# Reading a Helical Minibinder Against an ArsR-Family Regulator

The target is an ArsR family transcriptional regulator from Halobacteria. The surface covered by the binder is mostly helical and mixes three characters. One is greasy and flat, built from the target's G127, I130, M131, A133, A134 and A137. Another is aromatic, with the target's Y31, Y68, Y69, Y122, Y124 and F214. The third is charged, with acidic E32, E44 and D211 beside basic R35 and R126.

Target: MSHPHAPSKQTAPEKGLAVEQVFDVDDATPYETQRTVQRYLSQETRHNILQVILGHPAHLVSVTEFDYYIPKSRSTISEQLEDLATHEILMQYHYEPNAEVRDVPADFWGLTEFGVSLLTEYNYLRGLPIMRAAHDATHKTETVQRHEDAPRPSLPASVNEALEYDGPNQLEDIADPSALSELQEQTFYADAAPADPSALNEDAEGDRTLDELFD

The starting binder has 91 residues and meets this surface mainly through helices 2 and 3. Its F24, F81, F85 and I86 cover the greasy patch, while K36, D63 and K77 pair with the target's D211, R35 and E44.

Starting binder: MSEEEELELQRRLSSEGPGSKSEFQELLEKLKEELKAYARAALNRVKDRIEETDDDDDEDNRDYVDFVLSLIKLMAKSYQFIKRFINYYVR

The two are predicted to dock like this:
Amino acid sequence: MSHPHAPSKQTAPEKGLAVEQVFDVDDATPYETQRTVQRYLSQETRHNILQVILGHPAHLVSVTEFDYYIPKSRSTISEQLEDLATHEILMQYHYEPNAEVRDVPADFWGLTEFGVSLLTEYNYLRGLPIMRAAHDATHKTETVQRHEDAPRPSLPASVNEALEYDGPNQLEDIADPSALSELQEQTFYADAAPADPSALNEDAEGDRTLDELFD
Amino acid sequence: MSEEEELELQRRLSSEGPGSKSEFQELLEKLKEELKAYARAALNRVKDRIEETDDDDDEDNRDYVDFVLSLIKLMAKSYQFIKRFINYYVR
């Protein structure tokens, strides 16, 4: 044990579920654990699945809807959905009343309590208001619109509360220049110190600077 | 963009949400600058930690630096997805 912030002090979001158990890193340092999680979440299809869920008005998404928004095969998407479920981040929610209805999905994918807490820690929710607004402005095929409109179960209350989007008010918060102070107060490390701005121009992924990463 | 034009855009977004791709581009620019500011603050914290820490913790500091840089890359990836999504799917 070489680090002071053991993950056991950082309560797993879903009761008793610890990040170390989910990712099989029980003996890892907190930084090794965090790197493992970051690498997992950064896989392209996996990342895109999570963003599509966040932008959806019900935060419950059928595979047909994913297939429309993610430029990967349906089988690739399904493999990553199952992988995310194995890691307790997503689960499949079934809505039996739809099972006998032609061309209406009965199965939907959405975040668990563990998943939403994990995404909060890794800053996925900062773009949520923009993704929600963008999703609402998206053109959709007749099939995709039908899937979006289909009845579906309710998410757990804690998940709904964490994902609450209040329309224009939350967009206004993102557009507010003063939101920077709130961002800076939301540190993941009790002992973390600010980095020198000159280090921002050093390449963190090959030769790319901070400005280049956000181009 | 003038100060009046920016205030009018914010007022419209508050009442009805983005109505066009150009309004989404304005929101994207503000999100980008917010995330870059967060990233700069995190990098400032990394540098200060390294300068205040003895050489005995060099491996831990390297791990910490690698994690912070990886988290910044994940935020950039989120931004790039949102940008692509808007450019491709918003009418």

Nothing here was measured in a lab: the structures are computed, and each effect is called from how a structure prediction model scores the interface. Each candidate is compared with the parent, the best design so far.

## N44→Q

N44 sits on helix 2 of the binder. N44→Q is predicted to leave the stability of the complex about unchanged, so the parent stays. Neither side chain has a lasting contact with the target. Glutamine is simply a longer amide, which probably explains the small effect, although the pose shifts somewhat.

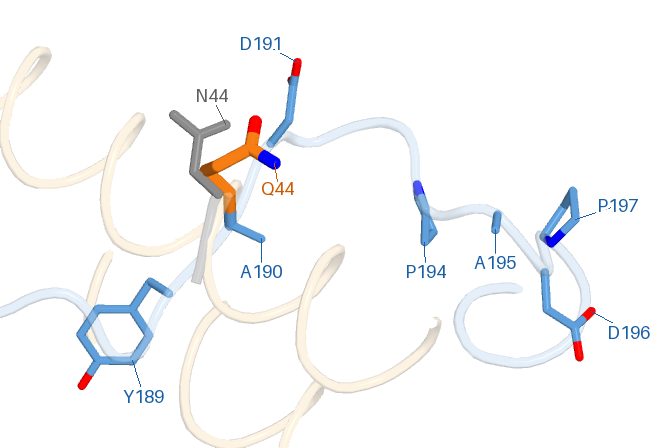
N44→Q, with the old side chain gray, the new one orange and the target's residues blue, including Y189, P194 and A195. Dashes in these pictures mark polar contacts in a single prediction; some don't hold up in repeat predictions, and the text doesn't count them.

## S14→T

S14 lies on the binder's helix 1. S14→T is predicted to make no real difference to the complex, and the parent is kept. Both residues are small, carry a hydroxyl and stay clear of the target, so little change is reasonable. Elsewhere, the binder's L27 gains the target's L171, while K73 loses E205.

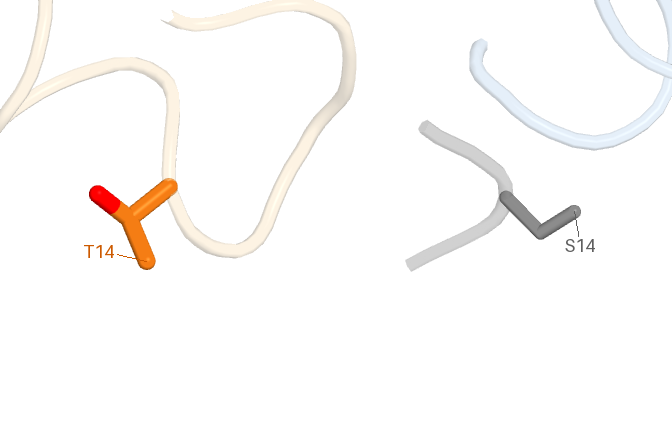
S14→T, with the old binder laid onto the new pose; no target residue is close enough to be drawn.

## S14→R + S78→Q

This pair joins a helix 1 edit to one on helix 3. Together they are predicted to leave stability much as it was, so neither is carried forward. R14 forms a salt bridge with the target's E172. Q78 gives up the hydrogen bond S78 made to the target's Q51 and lies against H47 and Y124 instead. The gain and the loss may offset each other, but the pair cannot show this.

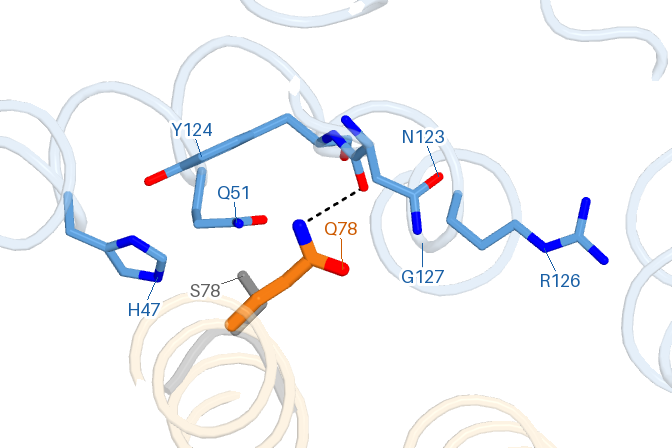
S78→Q, near the target's H47, Q51 and Y124.

## K47→N + A76→P

K47 is on helix 2 and A76 on helix 3. The pair is predicted to destabilize the complex, and the parent stays. P76 still rests on the target's L213 and F214, as A76 did, while N47 loses only a faint touch on A195. Proline tends to strain a helix, which may contribute, but the two edits were not separated. The pose also shifts, and the binder's R49 loses its hydrogen bond to the target's Y31.

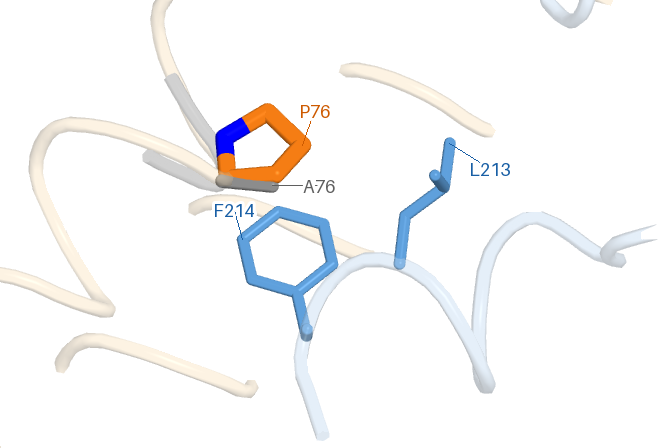
A76→P, beside the target's L213 and F214.

## R45→A

R45 is on helix 2. R45→A is predicted to neither stabilize nor destabilize the complex noticeably, and the parent remains. The arginine lies against the target's P194, and alanine is too short to keep that contact. Since proline offers arginine no charge to pair with, the contact was probably worth little.

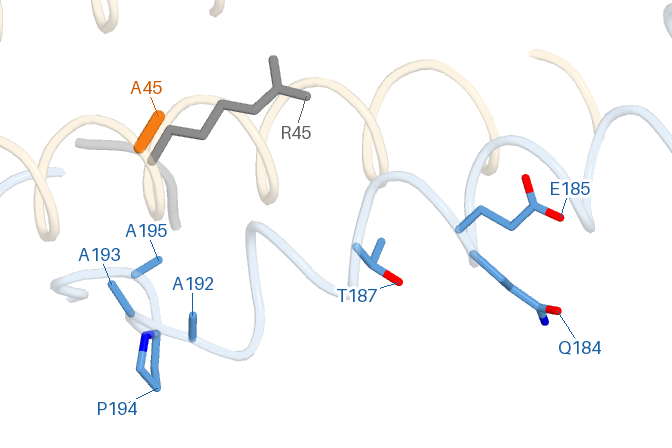
R45→A, near the target's P194, with Q184, E185 and A195 among the residues drawn.

## L69→V

L69 is on helix 3. L69→V is predicted to have almost no effect on the complex, so the parent is unchanged. Neither side chain makes a lasting contact with the target. The swap trades one greasy residue for a slightly smaller one, in keeping with the quiet result.

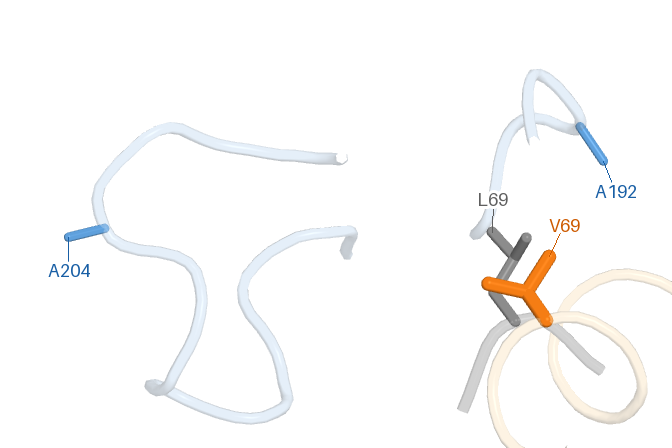
L69→V, with the target's A192 and A204.

## S78→Y

This edit returns to S78 on helix 3, alone this time. S78→Y is predicted to destabilize the complex, and it is dropped. S78 is small and hydrogen-bonds to the target's Q51, whereas the model cannot place Y78 with confidence. The likely problem is bulk: a rigid aromatic ring is harder to fit here than serine, or than the flexible glutamine tried earlier.

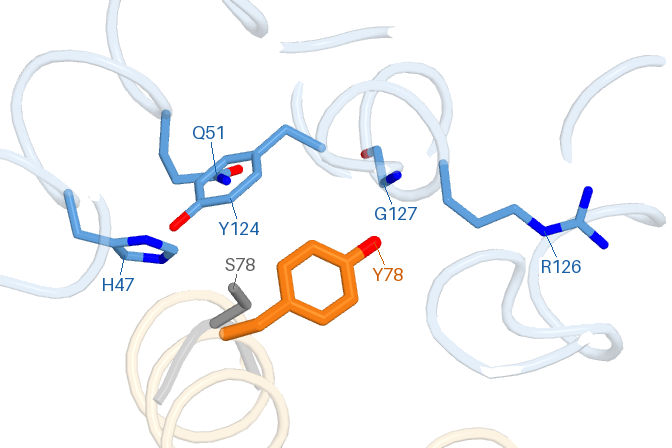
S78→Y, near the target's H47, Q51 and Y124.

## Y89→Q

Y89 is near the end of helix 3. Y89→Q is predicted to leave the complex about as stable as before, and the parent is retained. That is surprising, because Y89 lies against the target's Y68, Y69 and T138, and its side chain hydrogen-bonds to the backbone of Y68 and Y69. Q89 keeps only glancing contact there. The contacts do not explain why this loss costs so little.

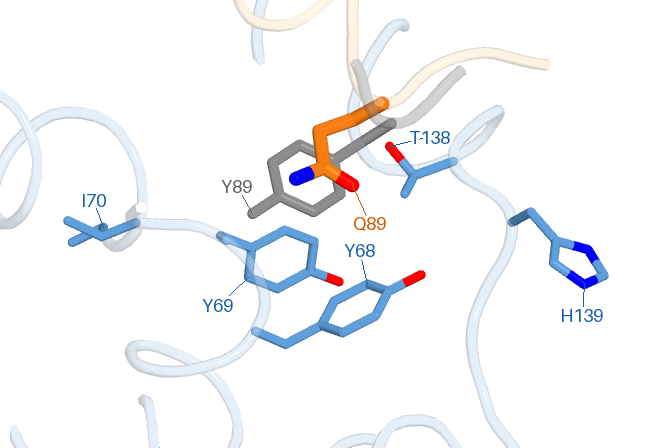
Y89→Q, near the target's Y68, Y69, T138 and H139.

## L74→P

L74 is in the middle of helix 3. L74→P is predicted to change stability very little, so the parent stands. Leucine touches the target's L41, S42, Y122 and Y124; proline keeps both tyrosines and adds Q38, but loses L41 and S42. The greasy contact that survives may soften the effect. The pose shifts too, and the contacts do not show why a proline is tolerated here.

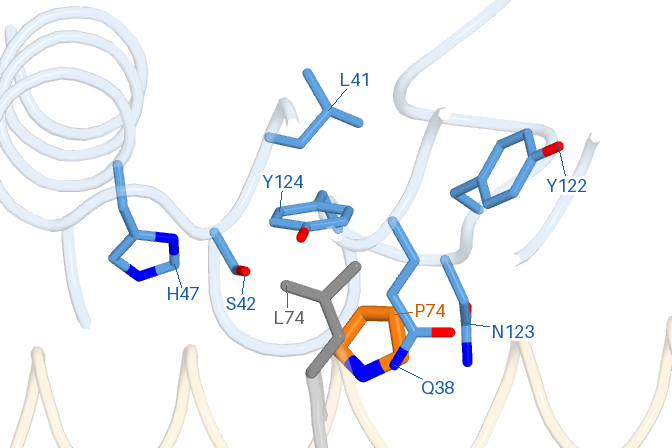
L74→P, near the target's Q38, L41, S42, Y122 and Y124.

## F67→A

F67 is on helix 3, facing the target's Q34. F67→A is predicted to stabilize the complex, and this candidate becomes the parent. The large ring gives way to a small methyl group, which now meets the target's Y31. The pose shifts as well. Perhaps the ring was too bulky for this spot, and alanine lets the helix settle better.

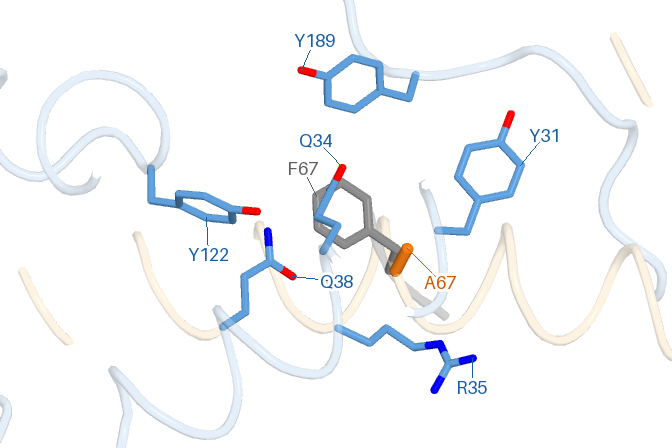
F67→A, near the target's Y31, Q34 and Q38.

## Q10→Y

Q10 is on helix 1. Q10→Y is predicted to bring no clear change in stability, so the parent keeps its place. Neither residue has a lasting contact with the target, so the added ring has nothing there to grip. Small gains appear elsewhere, as the binder's L35 meets the target's R126 and L74 meets Y122.

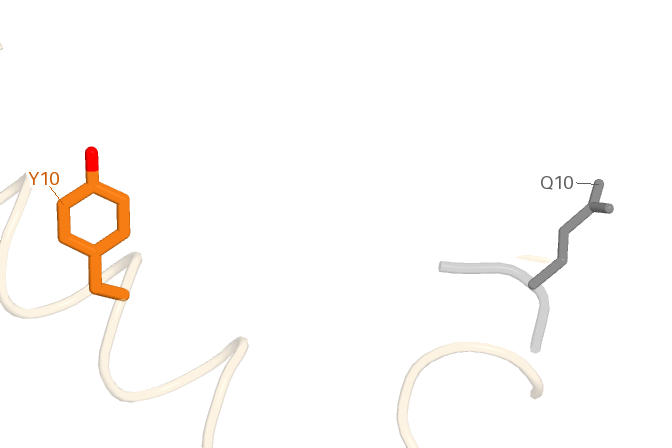
Q10→Y, with the old binder laid onto the new pose; no target residue is close enough to be drawn.

## K73→F

K73 is on helix 3 and has no lasting target contact in this parent. K73→F is predicted to destabilize the complex, and it is not kept. F73 does gain the target's L213, a sensible greasy pairing, so the contacts alone do not explain the result. One possibility is that a bulky, uncharged ring suits this position less than a flexible, charged lysine.

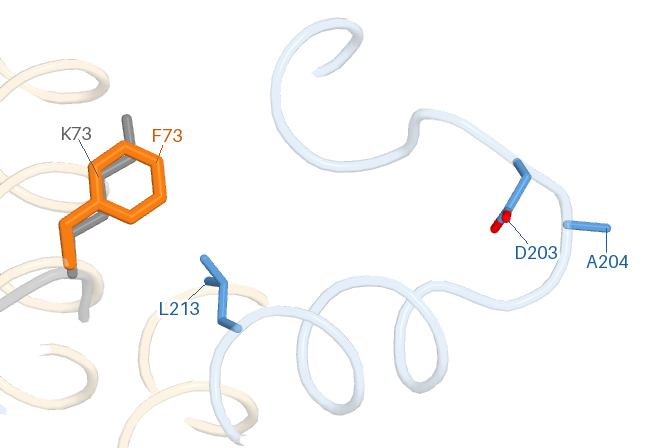
K73→F, near the target's D203, A204 and L213.

## L71→Q

L71 is on helix 3, against the target's Q38 and F188. L71→Q is predicted to stabilize the complex, and the candidate becomes the parent. Q71 stays against F188, and its side chain now hydrogen-bonds to the target's Q38 and to the backbone of Y122. Leucine's side chain cannot hydrogen-bond, so this polar match is a plausible reason for the gain.

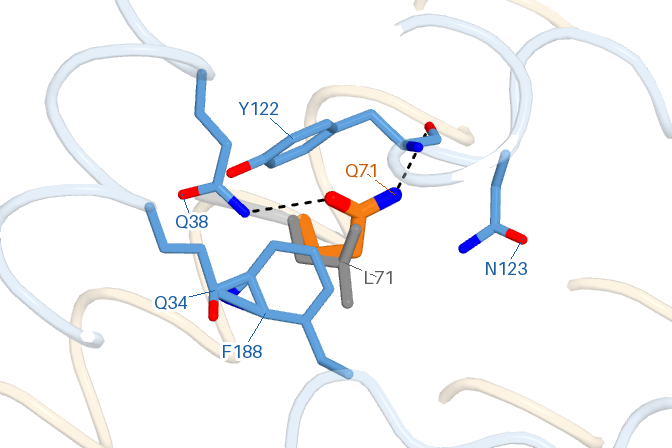
L71→Q, near the target's Q38, Y122 and F188.

## L13→V + S70→G

L13 is on helix 1 and S70 on helix 3. Together the edits are predicted to stabilize the complex, and the pair is carried forward. Yet contacts at both positions weaken: V13 loses a faint touch on the target's P168, and G70 only grazes Q38. Elsewhere, the binder's L31 gains the target's G127, L35 gains R126 and Q71 gains Y122. Those may help, but the contacts do not settle the cause or show which edit matters.

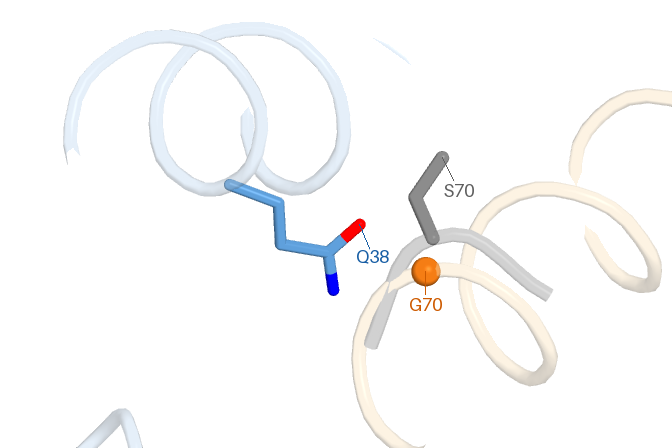
S70→G, near the target's Q38.

## E34→D + R40→K

Both positions are on helix 2, and both edits keep the charge. The pair is predicted to be neutral for stability, so the parent stays. D34 loses the salt bridge E34 made with the target's R126, perhaps because aspartate is shorter. K40 still rests on the target's L210, just as R40 did.

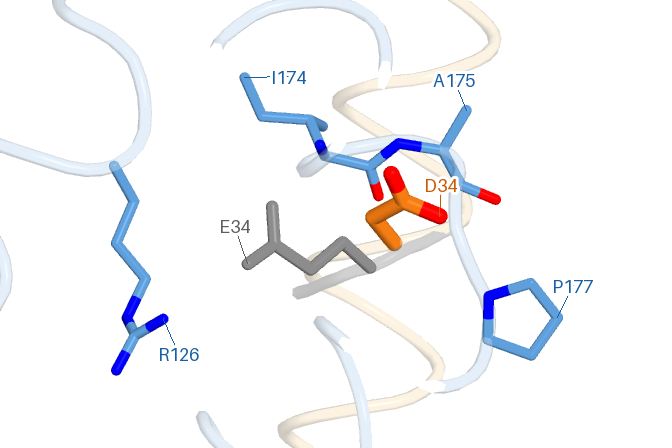
E34→D, near the target's R126, I174 and A175.

## Q80→H

Q80 is on helix 3. Q80→H is predicted to keep the stability of the complex essentially level, and the parent is not replaced. Q80's side chain hydrogen-bonds to the backbone of the target's L213 and D215. H80 keeps the L213 bond and lies against F214 and D215. Both side chains are polar, which may be why either serves.

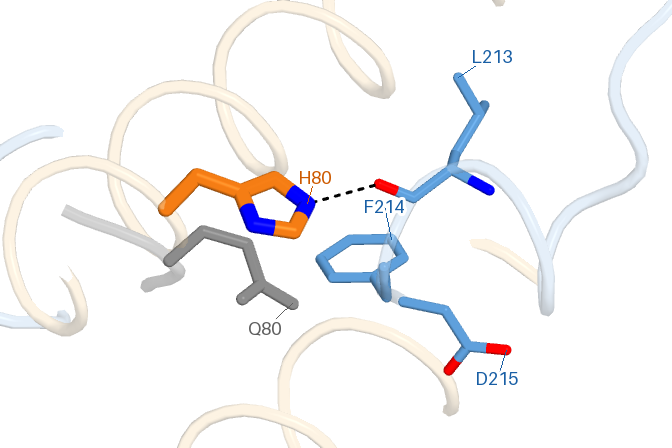
Q80→H, near the target's L213, F214 and D215.

## The best design

The best candidate is the one reached with L13→V + S70→G, which also carries F67→A and L71→Q. It is predicted to be far more stable in complex than the starting design.

Final binder: MSEEEELELQRRVSSEGPGSKSEFQELLEKLKEELKAYARAALNRVKDRIEETDDDDDEDNRDYVDAVLGQIKLMAKSYQFIKRFINYYVR

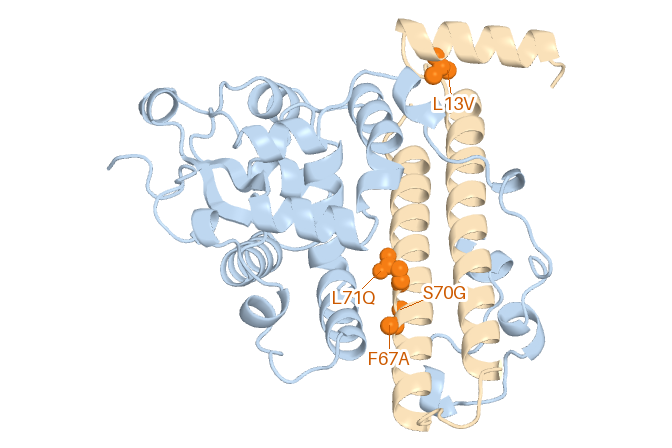
The whole final complex, with the target pale blue, the binder pale orange and the side chains that differ from the start as orange spheres.

## What this target wants from a binder

The predictions favor a close-fitting helix 3. At position 67, near the target's Y31 and Q34, they favor small alanine over phenylalanine. At 71, they favor a polar side chain that can hydrogen-bond to the target's Q38 and the backbone of Y122. Position 78 seems to want something small or flexible; avoid tyrosine there, and avoid phenylalanine at 73.

Valine at 13 with glycine at 70 is favored only as a pair. Likewise, K47→N with A76→P is best avoided, though the blame cannot be assigned.

In the final model, greasy F24, L31, F81, F85 and I86 cover the target's flat helical patch, while K36, D63 and K77 meet its charges. These positions carry much of the interface but were never varied, so keeping them is prudent rather than proven.

Finally, a contact is not a guarantee. Y89→Q loses much and changes little in the predictions, while K73→F gains a contact and fares worse. Judge an edit by its fit within the whole interface, not by its new contacts alone.